Minibinder mutations against a bacterial DUF4240 domain-containing protein

The starting design is a three-helix minibinder of 63 residues that lays its third helix along an acidic face of the target, a bacterial DUF4240 domain-containing protein. All structures and changes in binding described here come from computation rather than measurement.

Target sequence: MDEATFWYLLAQAIELTEEKLEQKQVAEFQDLELANLKKLLSKLGEDELVGFQEIVDYLMDQAYTWPLWGAGYLIRGGLSDDEFTYFRAGLIMRGKEVYEGALSEPDSLADVPEILPCEDFLYLACETYEERSGDGAIYERYRETINLEPAGEPFDEDDETHLRETYPRLWDLYSQE

Starting design: MSEARREHREEIERFLEERGDDVEAIQRYYQRQQAEAPRPGGLSPRDLQALKQALRRSYRRSR

Structure prediction before any mutation:
């Protein structure tokens, strides 16, 4: 599966969800989008499901950056590494344009409804594969190298001047003095 | 969940209880789990994610 097909499937799940809900209904939208995406994935073959999971892993790794973490920290009111994992999953579910905008300019997340964590997205293709295959042999097919450090320059989350200067729009929306 | 998968999860849980603060031990364990041929019941993506998260937590504590 190529990345264009991946984003097309995400866009299809979003469009199906928009038939019933608005994106500003963040929790309800995400839950229905996940269910719609599960239905789309259930039509894929096993090789396509592995390919989908490989792209999820790739996008998760590309989003493991200090600039994005700082934005997520402001949006969520604090964000551990574990929570940042689920935040990045929720970000991918917002579609290609939101994802790429956030990576290039994380303050752009001020233009969209709050990003909610979505752990279940990380396992959706693998669990669909297991339902079809009858066991969990999929992990042989999506090995990855773990980056222990985010890309970019570390920051001190207690440095309010840095946060305000780097993320002025998110600071105004989410921070409380 | 199959009995083999439950046994793998319990093994991982015991490992993390014993070695959860040992970065090198977690890293070696994670690499071994990814390098080995699949076992009956398999190692689930959730188990791999739990190991990755434990490794990152341990790494940050060791800095």
């Amino acid at each position: 599966m190529d990345e264009a097909t991946f984003w097309y499937l995400l866009a299809q799940a979003i469009e199906l969800t928009e038939e019933k809900l608005e994106q500003k209904q963040v929790a309800e939208f995400q839950d229905l989008e996940l269910a719609n995406l599960k239905k789309l994935l259930s039509k894929l073959g096993e090789d396509e499901l592995v390919g989908f999971q490989e792209i999820v892993d790739y996008l998760m790794d590309q989003a493991y950056t200090w600039p994005l973490w700082g934005a997520g920290y402001l949006i969520r009111g604090g964000l551990s590494d574990d929570e940042f994992t689920y935040f990045r999953a929720g970000l991918i579910m917002r579609g290609k344009e939101v994802y790429e905008g956030a990576l290039s300019e994380p303050d752009s997340l001020a233009d969209v409804p709050e990003i909610l964590p979505c752990e279940d997205f990380l396992y959706l293709a693998c669990e669909t594969y297991e339902e079809r295959s009858g066991d969990g042999a999929i992990y042989e097919r999506y090995r990855e190298t773990i980056n222990l450090e985010p890309a970019g320059e570390p920051f001190d989350e207690d440095d309010e001047t840095h946060l305000r200067e780097t993320y002025p729009r998110l600071w105004d929306l989410y921070s409380q003095e | 969940m199959s009995e083999a998968r439950r046994e793998h999860r319990e093994e991982i849980e015991r490992f993390l209880e014993e070695r959860g603060d040992d970065v090198e031990a977690i890293q070696r364990y994670y690499q071994r789990q990814q390098a080995e041929a699949p076992r009956p019941g398999g190692l689930s993506p959730r188990d791999l994610q739990a190991l990755k998260q434990a490794l990152r937590r341990s790494y940050r504590r060791s800095r």

On the binder's third helix, Arg46, Lys52, Arg57 and Arg60 form salt bridges with target carboxylates, while Leu48 rests on target Tyr139, and Leu55 and Tyr59 on target Leu148. The second helix adds contacts through Tyr30, Gln34 and Pro38, and Arg5 on the first pairs with target Glu130.

Every mutation is made in the parent sequence, meaning the best binder so far. Residues numbered above 63 belong to the target, and lower numbers belong to the binder unless marked otherwise.

1. Is the Lys52→Ala + Arg60→Asn design expected to bind the target worse? No, better, and it becomes the parent sequence. These third-helix mutations give up salt bridges to target Glu144 and Asp81, though Ala52 still touches Ile146. A small side chain may suit that hydrophobic spot, but this pair does not separate the two effects.

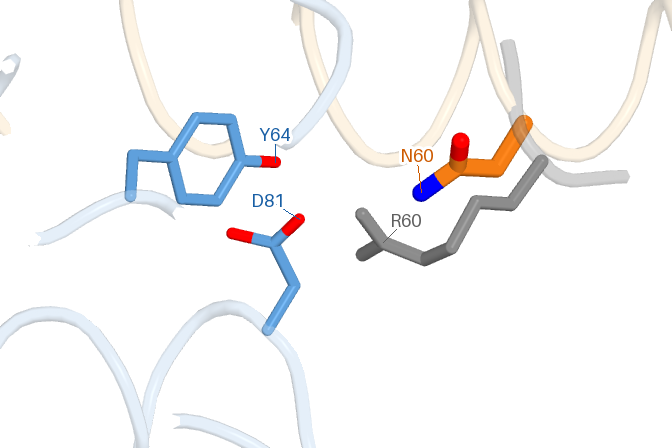
Arg60→Asn beside target Tyr64 and Asp81, with the old side chain gray, the new one orange and target residues blue. In every panel, a dashed line is a polar contact in that particular model; the text follows the consensus of the predictions, so the two can differ.

2. How does Gln34→Arg alter the predicted interaction? It enhances it, and the mutation is kept. Glutamine touches target Arg143 and hydrogen-bonds to the Glu144 backbone. Arginine forms a salt bridge with Glu144 and bonds to the backbones of Tyr139 and Tyr142, which apparently outweighs the like charge of Arg143 nearby.

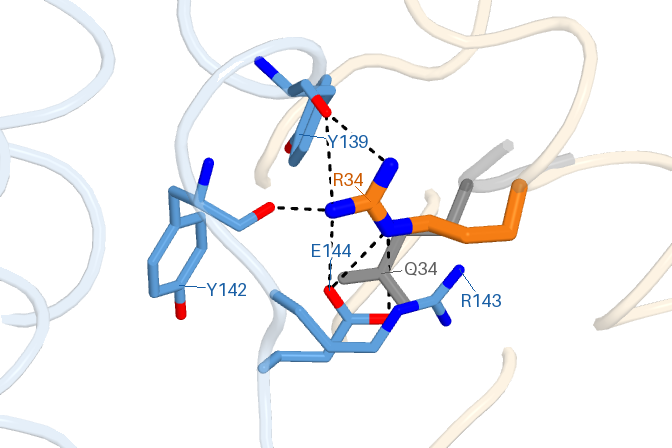
Gln34→Arg with target Tyr139, Tyr142, Arg143 and Glu144.

3. Does Gln49→Phe + Asn60→Arg improve predicted binding, or is it a liability? It improves binding, and both mutations carry forward. On the third helix, Phe49 keeps glutamine's contact with target Tyr123. The restored Arg60 bridges Asp81 and Glu149 and lies against Trp66 and Trp69, where asparagine made only glancing contacts. Either mutation could contribute.

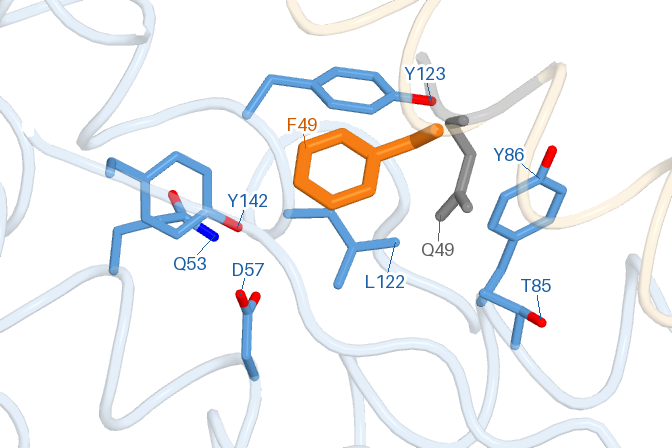
Gln49→Phe near target Tyr86, Leu122 and Tyr123.

4. If we make Phe49→Tyr + Gln53→Asn, do we lose affinity? Yes, predicted affinity falls, so the parent sequence stays. Tyr49 leaves target Tyr123 and hydrogen-bonds to target Asp57, while Asn53 adds bonds to Thr85 and Tyr86. The binder shifts and Arg5 loses Asp135, suggesting that the new bonds come at a cost elsewhere.

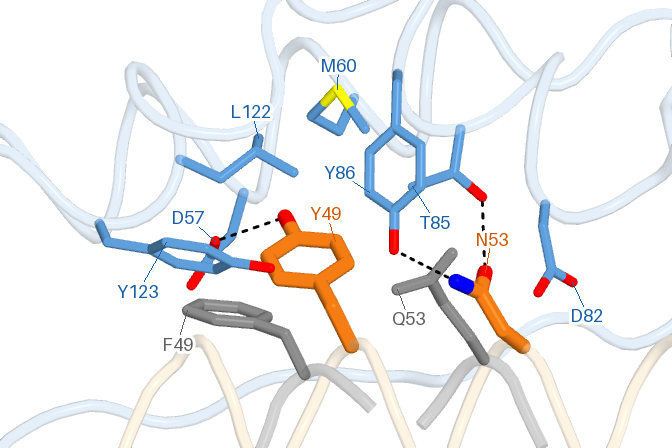
Phe49→Tyr + Gln53→Asn with target Asp57, Thr85, Tyr86 and Tyr123.

5. How should Ala37→Asn + Gln53→His rank against the parent sequence in predicted binding? Far below it. In the parent, second-helix Ala37 sits against target Tyr139, and Gln53 against Asp82. The bulkier replacements may fit poorly, but the design has no reliable bound structure to show it.

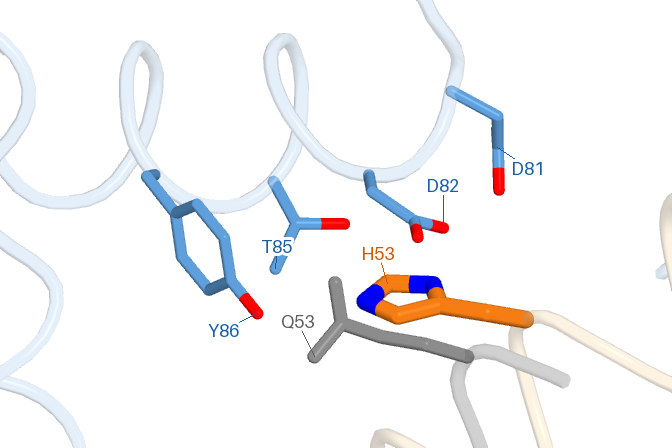
Gln53→His near target Asp81, Asp82, Thr85 and Tyr86.

6. Is Phe49→Gln + Arg56→Met predicted to bind more strongly? No, far more weakly, and its placement is uncertain. Third-helix Arg56 lies along target Tyr64, Asn147 and Leu148 in the parent. Since earlier parents tolerate Gln49, losing this arginine is the likelier cause, even though it sits close to the positive target Arg88.

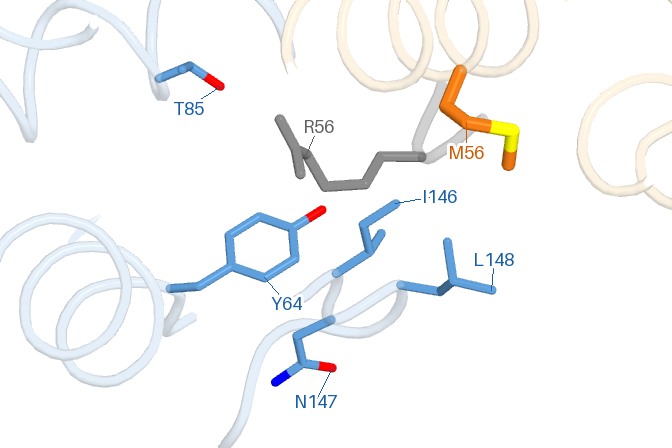
Arg56→Met, overlaid on the parent's pose, near target Tyr64, Asn147 and Leu148.

7. Is Arg34→Phe + Pro45→Ala + Phe49→Gln + Arg56→Gln going to bind worse? Yes, the prediction is far worse, with no dependable docking. The design removes the charge that pairs with target Glu144, the proline resting on Cys126 and Glu130, and the ring on Tyr123, along with Arg56. No single loss can be blamed.

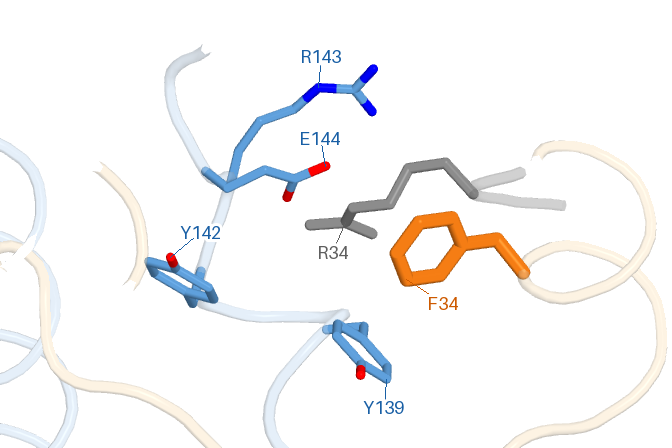
Arg34→Phe, overlaid on the parent's pose, near target Tyr139, Arg143 and Glu144.

8. What does Arg5→Asp + Leu43→Tyr + Arg46→Met + Phe49→Lys do to the modelled interaction? It greatly diminishes it, leaving no clear binding mode. In the parent, Arg5 pairs with target Glu130 and Asp135, Arg46 pairs with Glu119, and loop residue Leu43 bonds through its backbone to Tyr139. Removing both arginines and pointing an aspartate toward acids plausibly hurts.

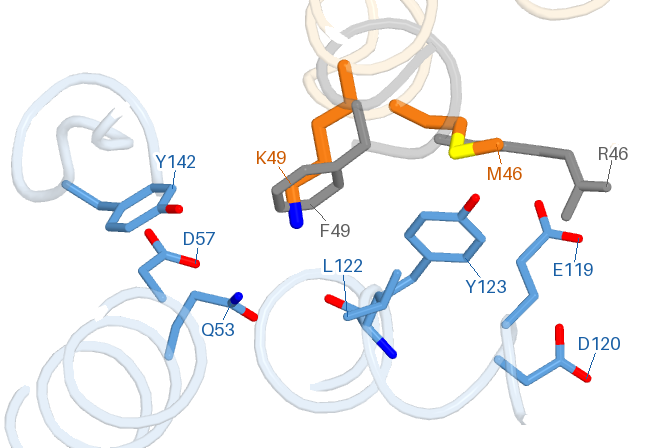
Phe49→Lys + Arg46→Met, overlaid on the parent's pose, near target Glu119, Asp120 and Tyr123.

9. Does Arg34→Gln help binding, or is it a liability? It is predicted to be a large liability. Glutamine retains only the contact with target Arg143, giving up the Glu144 salt bridge and the bond to the Tyr142 backbone. Binder Arg46 also loses Glu119. In this parent sequence, arginine seems to anchor the second helix.

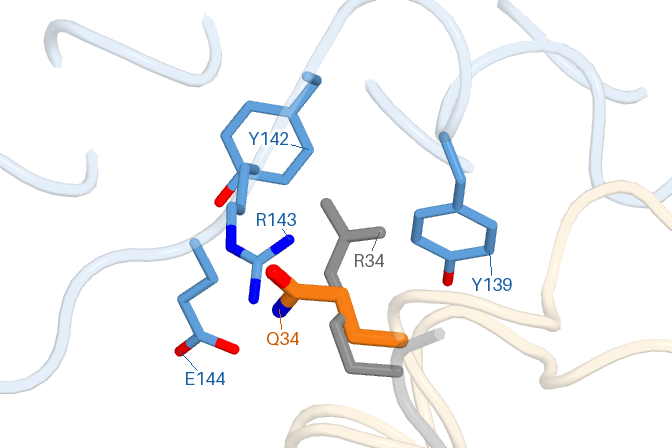
Arg34→Gln with target Tyr139, Tyr142, Arg143 and Glu144.

10. Do we lose affinity with Arg39→Gln + Ser44→Ala + Leu48→Tyr + Leu55→Val? Yes, computed affinity falls sharply, and the binder cannot be placed reliably. The parent's Leu48 fits against target Tyr139 and Glu144, and Leu55 against Leu148. Tyrosine may crowd one site and valine underfill the other, although the mutations at 39 and 44 could also matter.

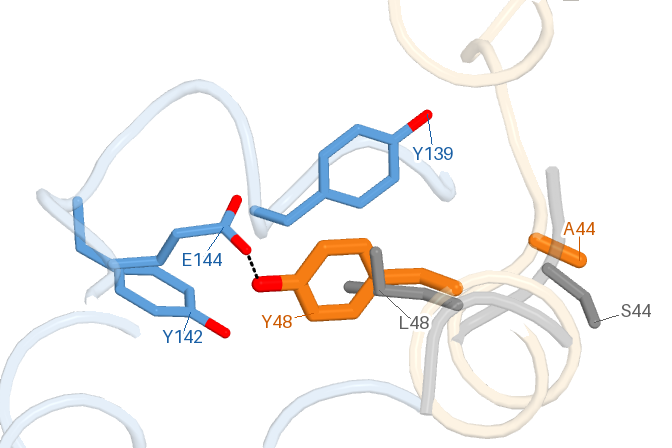
Leu48→Tyr + Ser44→Ala near target Tyr139, Tyr142 and Glu144.

11. Where should Arg34→Gln + Pro40→Ala rank against the parent sequence? Above it in predicted binding, so both mutations are adopted. Gln34 trades the salt bridge for a bond to the target's Glu144 backbone, and Phe49 gains contacts with Tyr142 and Glu144. Pro40 only grazes Asp135, and Ala40 has no lasting contact, yet it alone distinguishes this design from design 9. Removing proline may let the end of the second helix settle differently.

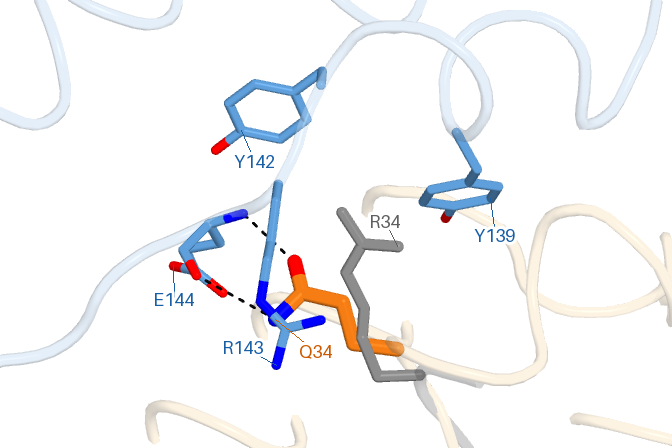
Arg34→Gln beside target Tyr139, Tyr142, Arg143 and Glu144.

12. Is Arg5→Lys + Ala35→Gln + Leu43→Met + Arg46→Gln predicted to bind more strongly? No, it appears far weaker and lacks a trustworthy pose. Glutamine cannot reproduce Arg46's salt bridges, now to target Asp120 and Glu127. That is one plausible cause, but the residues contacting Glu130, Asp135 and Tyr139 change too.

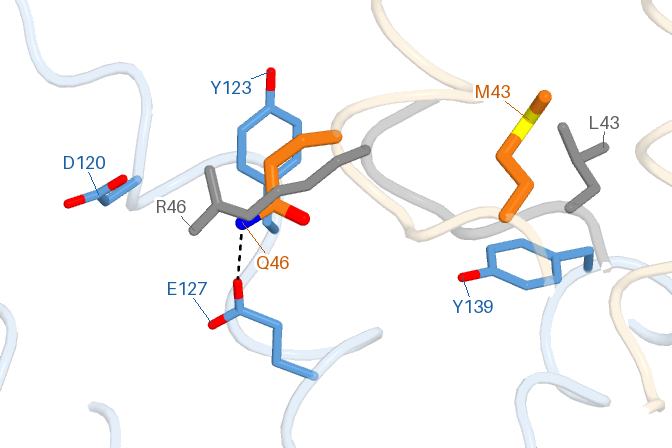
Arg46→Gln + Leu43→Met with target Asp120, Tyr123, Glu127 and Tyr139.

13. Is Ala37→Leu + Arg56→Ala expected to bind worse? Yes, much worse, and no convincing complex emerges. Leucine may be too large where Ala37 meets target Tyr139, while alanine probably cannot reach Ile146 as Arg56 does.

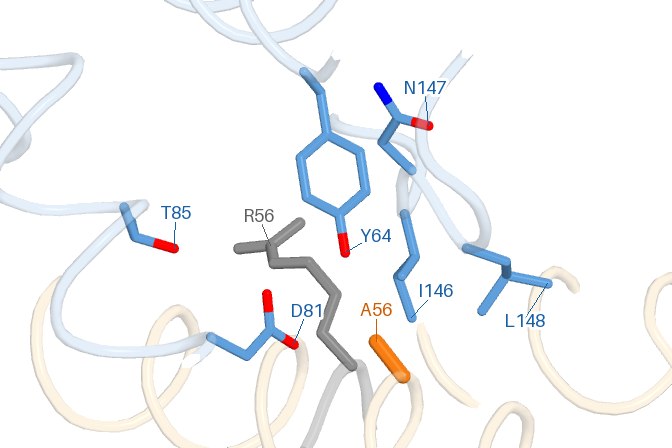
Arg56→Ala near target Asp81, Ile146, Asn147 and Leu148.

14. How does Ile12→Ala + Phe49→Gln + Gln53→Asn + Ser58→Ala change the computed interaction? It strengthens it, giving a new parent sequence. Gln49 keeps target Tyr123 and adds Tyr86, while giving up phenylalanine's other contacts. Asn53 stays against Asp82 but hydrogen-bonds to Tyr86 instead of Asp82 and Thr85. Positions 12 and 58 have no persistent target contact, so any benefit there may come from alanine's preference for helices. The individual effects remain unresolved.

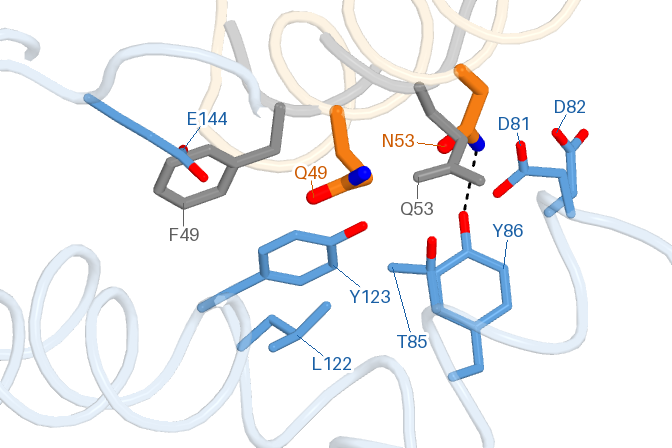
Phe49→Gln + Gln53→Asn with target Asp82, Thr85, Tyr86 and Tyr123.

15. Is Tyr30→His + Arg56→Phe an improvement or a liability? It is a severe predicted liability, with an uncertain bound arrangement. Both original residues touch target Ile146, with Tyr30 hydrogen-bonding to Glu144 and Arg56 to the Asn147 backbone. Histidine has a shorter reach than tyrosine and a phenyl ring cannot donate that backbone bond, so either may be costly.

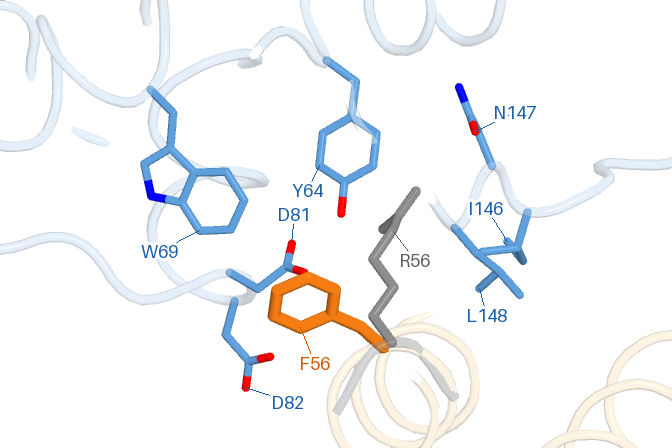
Arg56→Phe, overlaid on the parent's pose, near target Asp81, Ile146 and Asn147.

16. If we make Arg5→His, do we lose affinity? Yes, modelled affinity drops. Salt bridges to target Glu130 and Asp135 give way to a hydrogen bond with Glu130. Shorter and mostly neutral, histidine seems a poorer partner for this acidic pair.

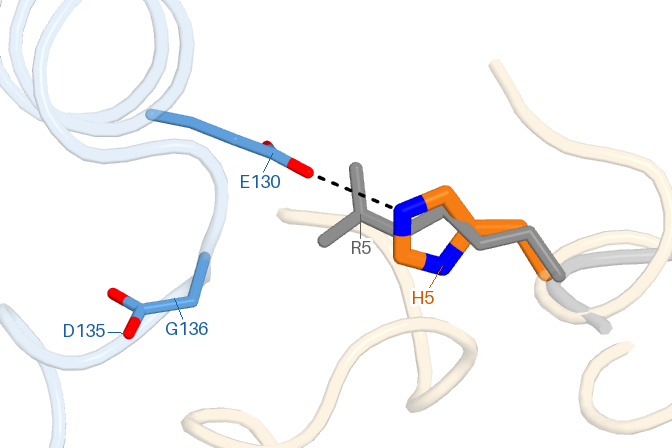
Arg5→His with target Glu130, Asp135 and Gly136.

17. How should Arg57→Tyr + Tyr59→Val rank against the parent sequence? Far below it in predicted binding, with no credible pose. Late in the third helix, Arg57 pairs with target Asp82, while Tyr59 covers Leu148 and bonds to Glu149. The replacements lack the charge and the hydroxyl-bearing ring, respectively, and both losses may count.

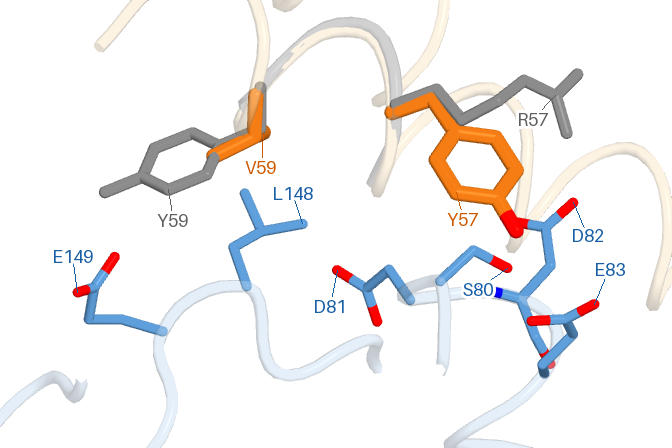
Arg57→Tyr + Tyr59→Val, overlaid on the parent's pose, near target Asp82, Leu148 and Glu149.

18. Is Arg5→Glu + Ala52→Leu predicted to bind more strongly? No, far more weakly. Glu5 loses hold of target Glu130 and Asp135, as charge repulsion would suggest. Leu52 still touches Ile146, but binder Tyr30 and Gln34 lose their bonds to Glu144, so its bulk may also interfere.

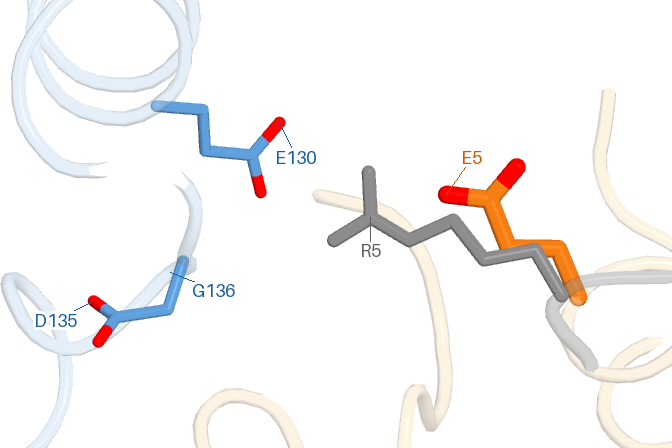
Arg5→Glu with target Glu130, Asp135 and Gly136.

19. Is Ala52→Lys going to bind the target worse? Yes, it is predicted to be far worse, and alanine stays. Lysine keeps the contact with target Ile146 and gains a salt bridge to Glu144, but Arg5 loses Asp135 and Gln34 loses Arg143. The long side chain probably disturbs the binder's seating more than the added bridge repays.

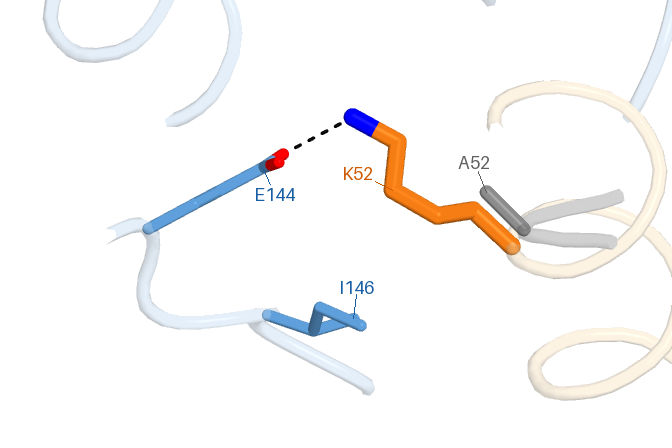
Ala52→Lys with target Glu144 and Ile146.

Design 14 is the best overall and is predicted to bind far better than the start, with a confidently modelled interface. Its net mutations are Ile12→Ala + Pro40→Ala + Lys52→Ala + Gln53→Asn + Ser58→Ala.

Final design: MSEARREHREEAERFLEERGDDVEAIQRYYQRQQAEAPRAGGLSPRDLQALANALRRAYRRSR

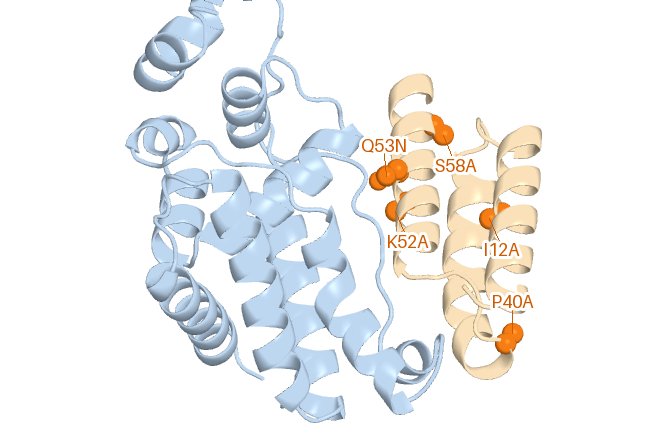
The final complex, with the target pale blue, the binder pale orange and side chains that differ from the start as orange spheres.

The predictions favor a binder that meets this target's acidic patches with long, positive side chains: Arg5 at Glu130 and Asp135, Arg46 at Glu119 and Asp120, Arg57 at Asp82, and Arg60 at Asp81 and Glu149. Of these, only Arg5 is tested alone. Arg56 also looks worth keeping, since every design replacing it fares far worse, though always alongside other mutations.

Among these charges, the models favor close hydrophobic packing, with Ala37 and Leu48 on target Tyr139, and Tyr30, Leu55 and Tyr59 along Ile146 and Leu148. Position 52 does best with a small alanine. The amides Gln49 and Asn53 suit the area around target Tyr86 in the final combination. Position 34 depends on context, preferring arginine while Pro40 is present but doing well as glutamine with Ala40.

The predictions argue against an acidic or mostly neutral residue at 5, a long side chain at 52 and, less certainly, extra bulk at 37 or 48. They also disfavor a new salt bridge or hydrogen bond that comes at the expense of the surrounding fit.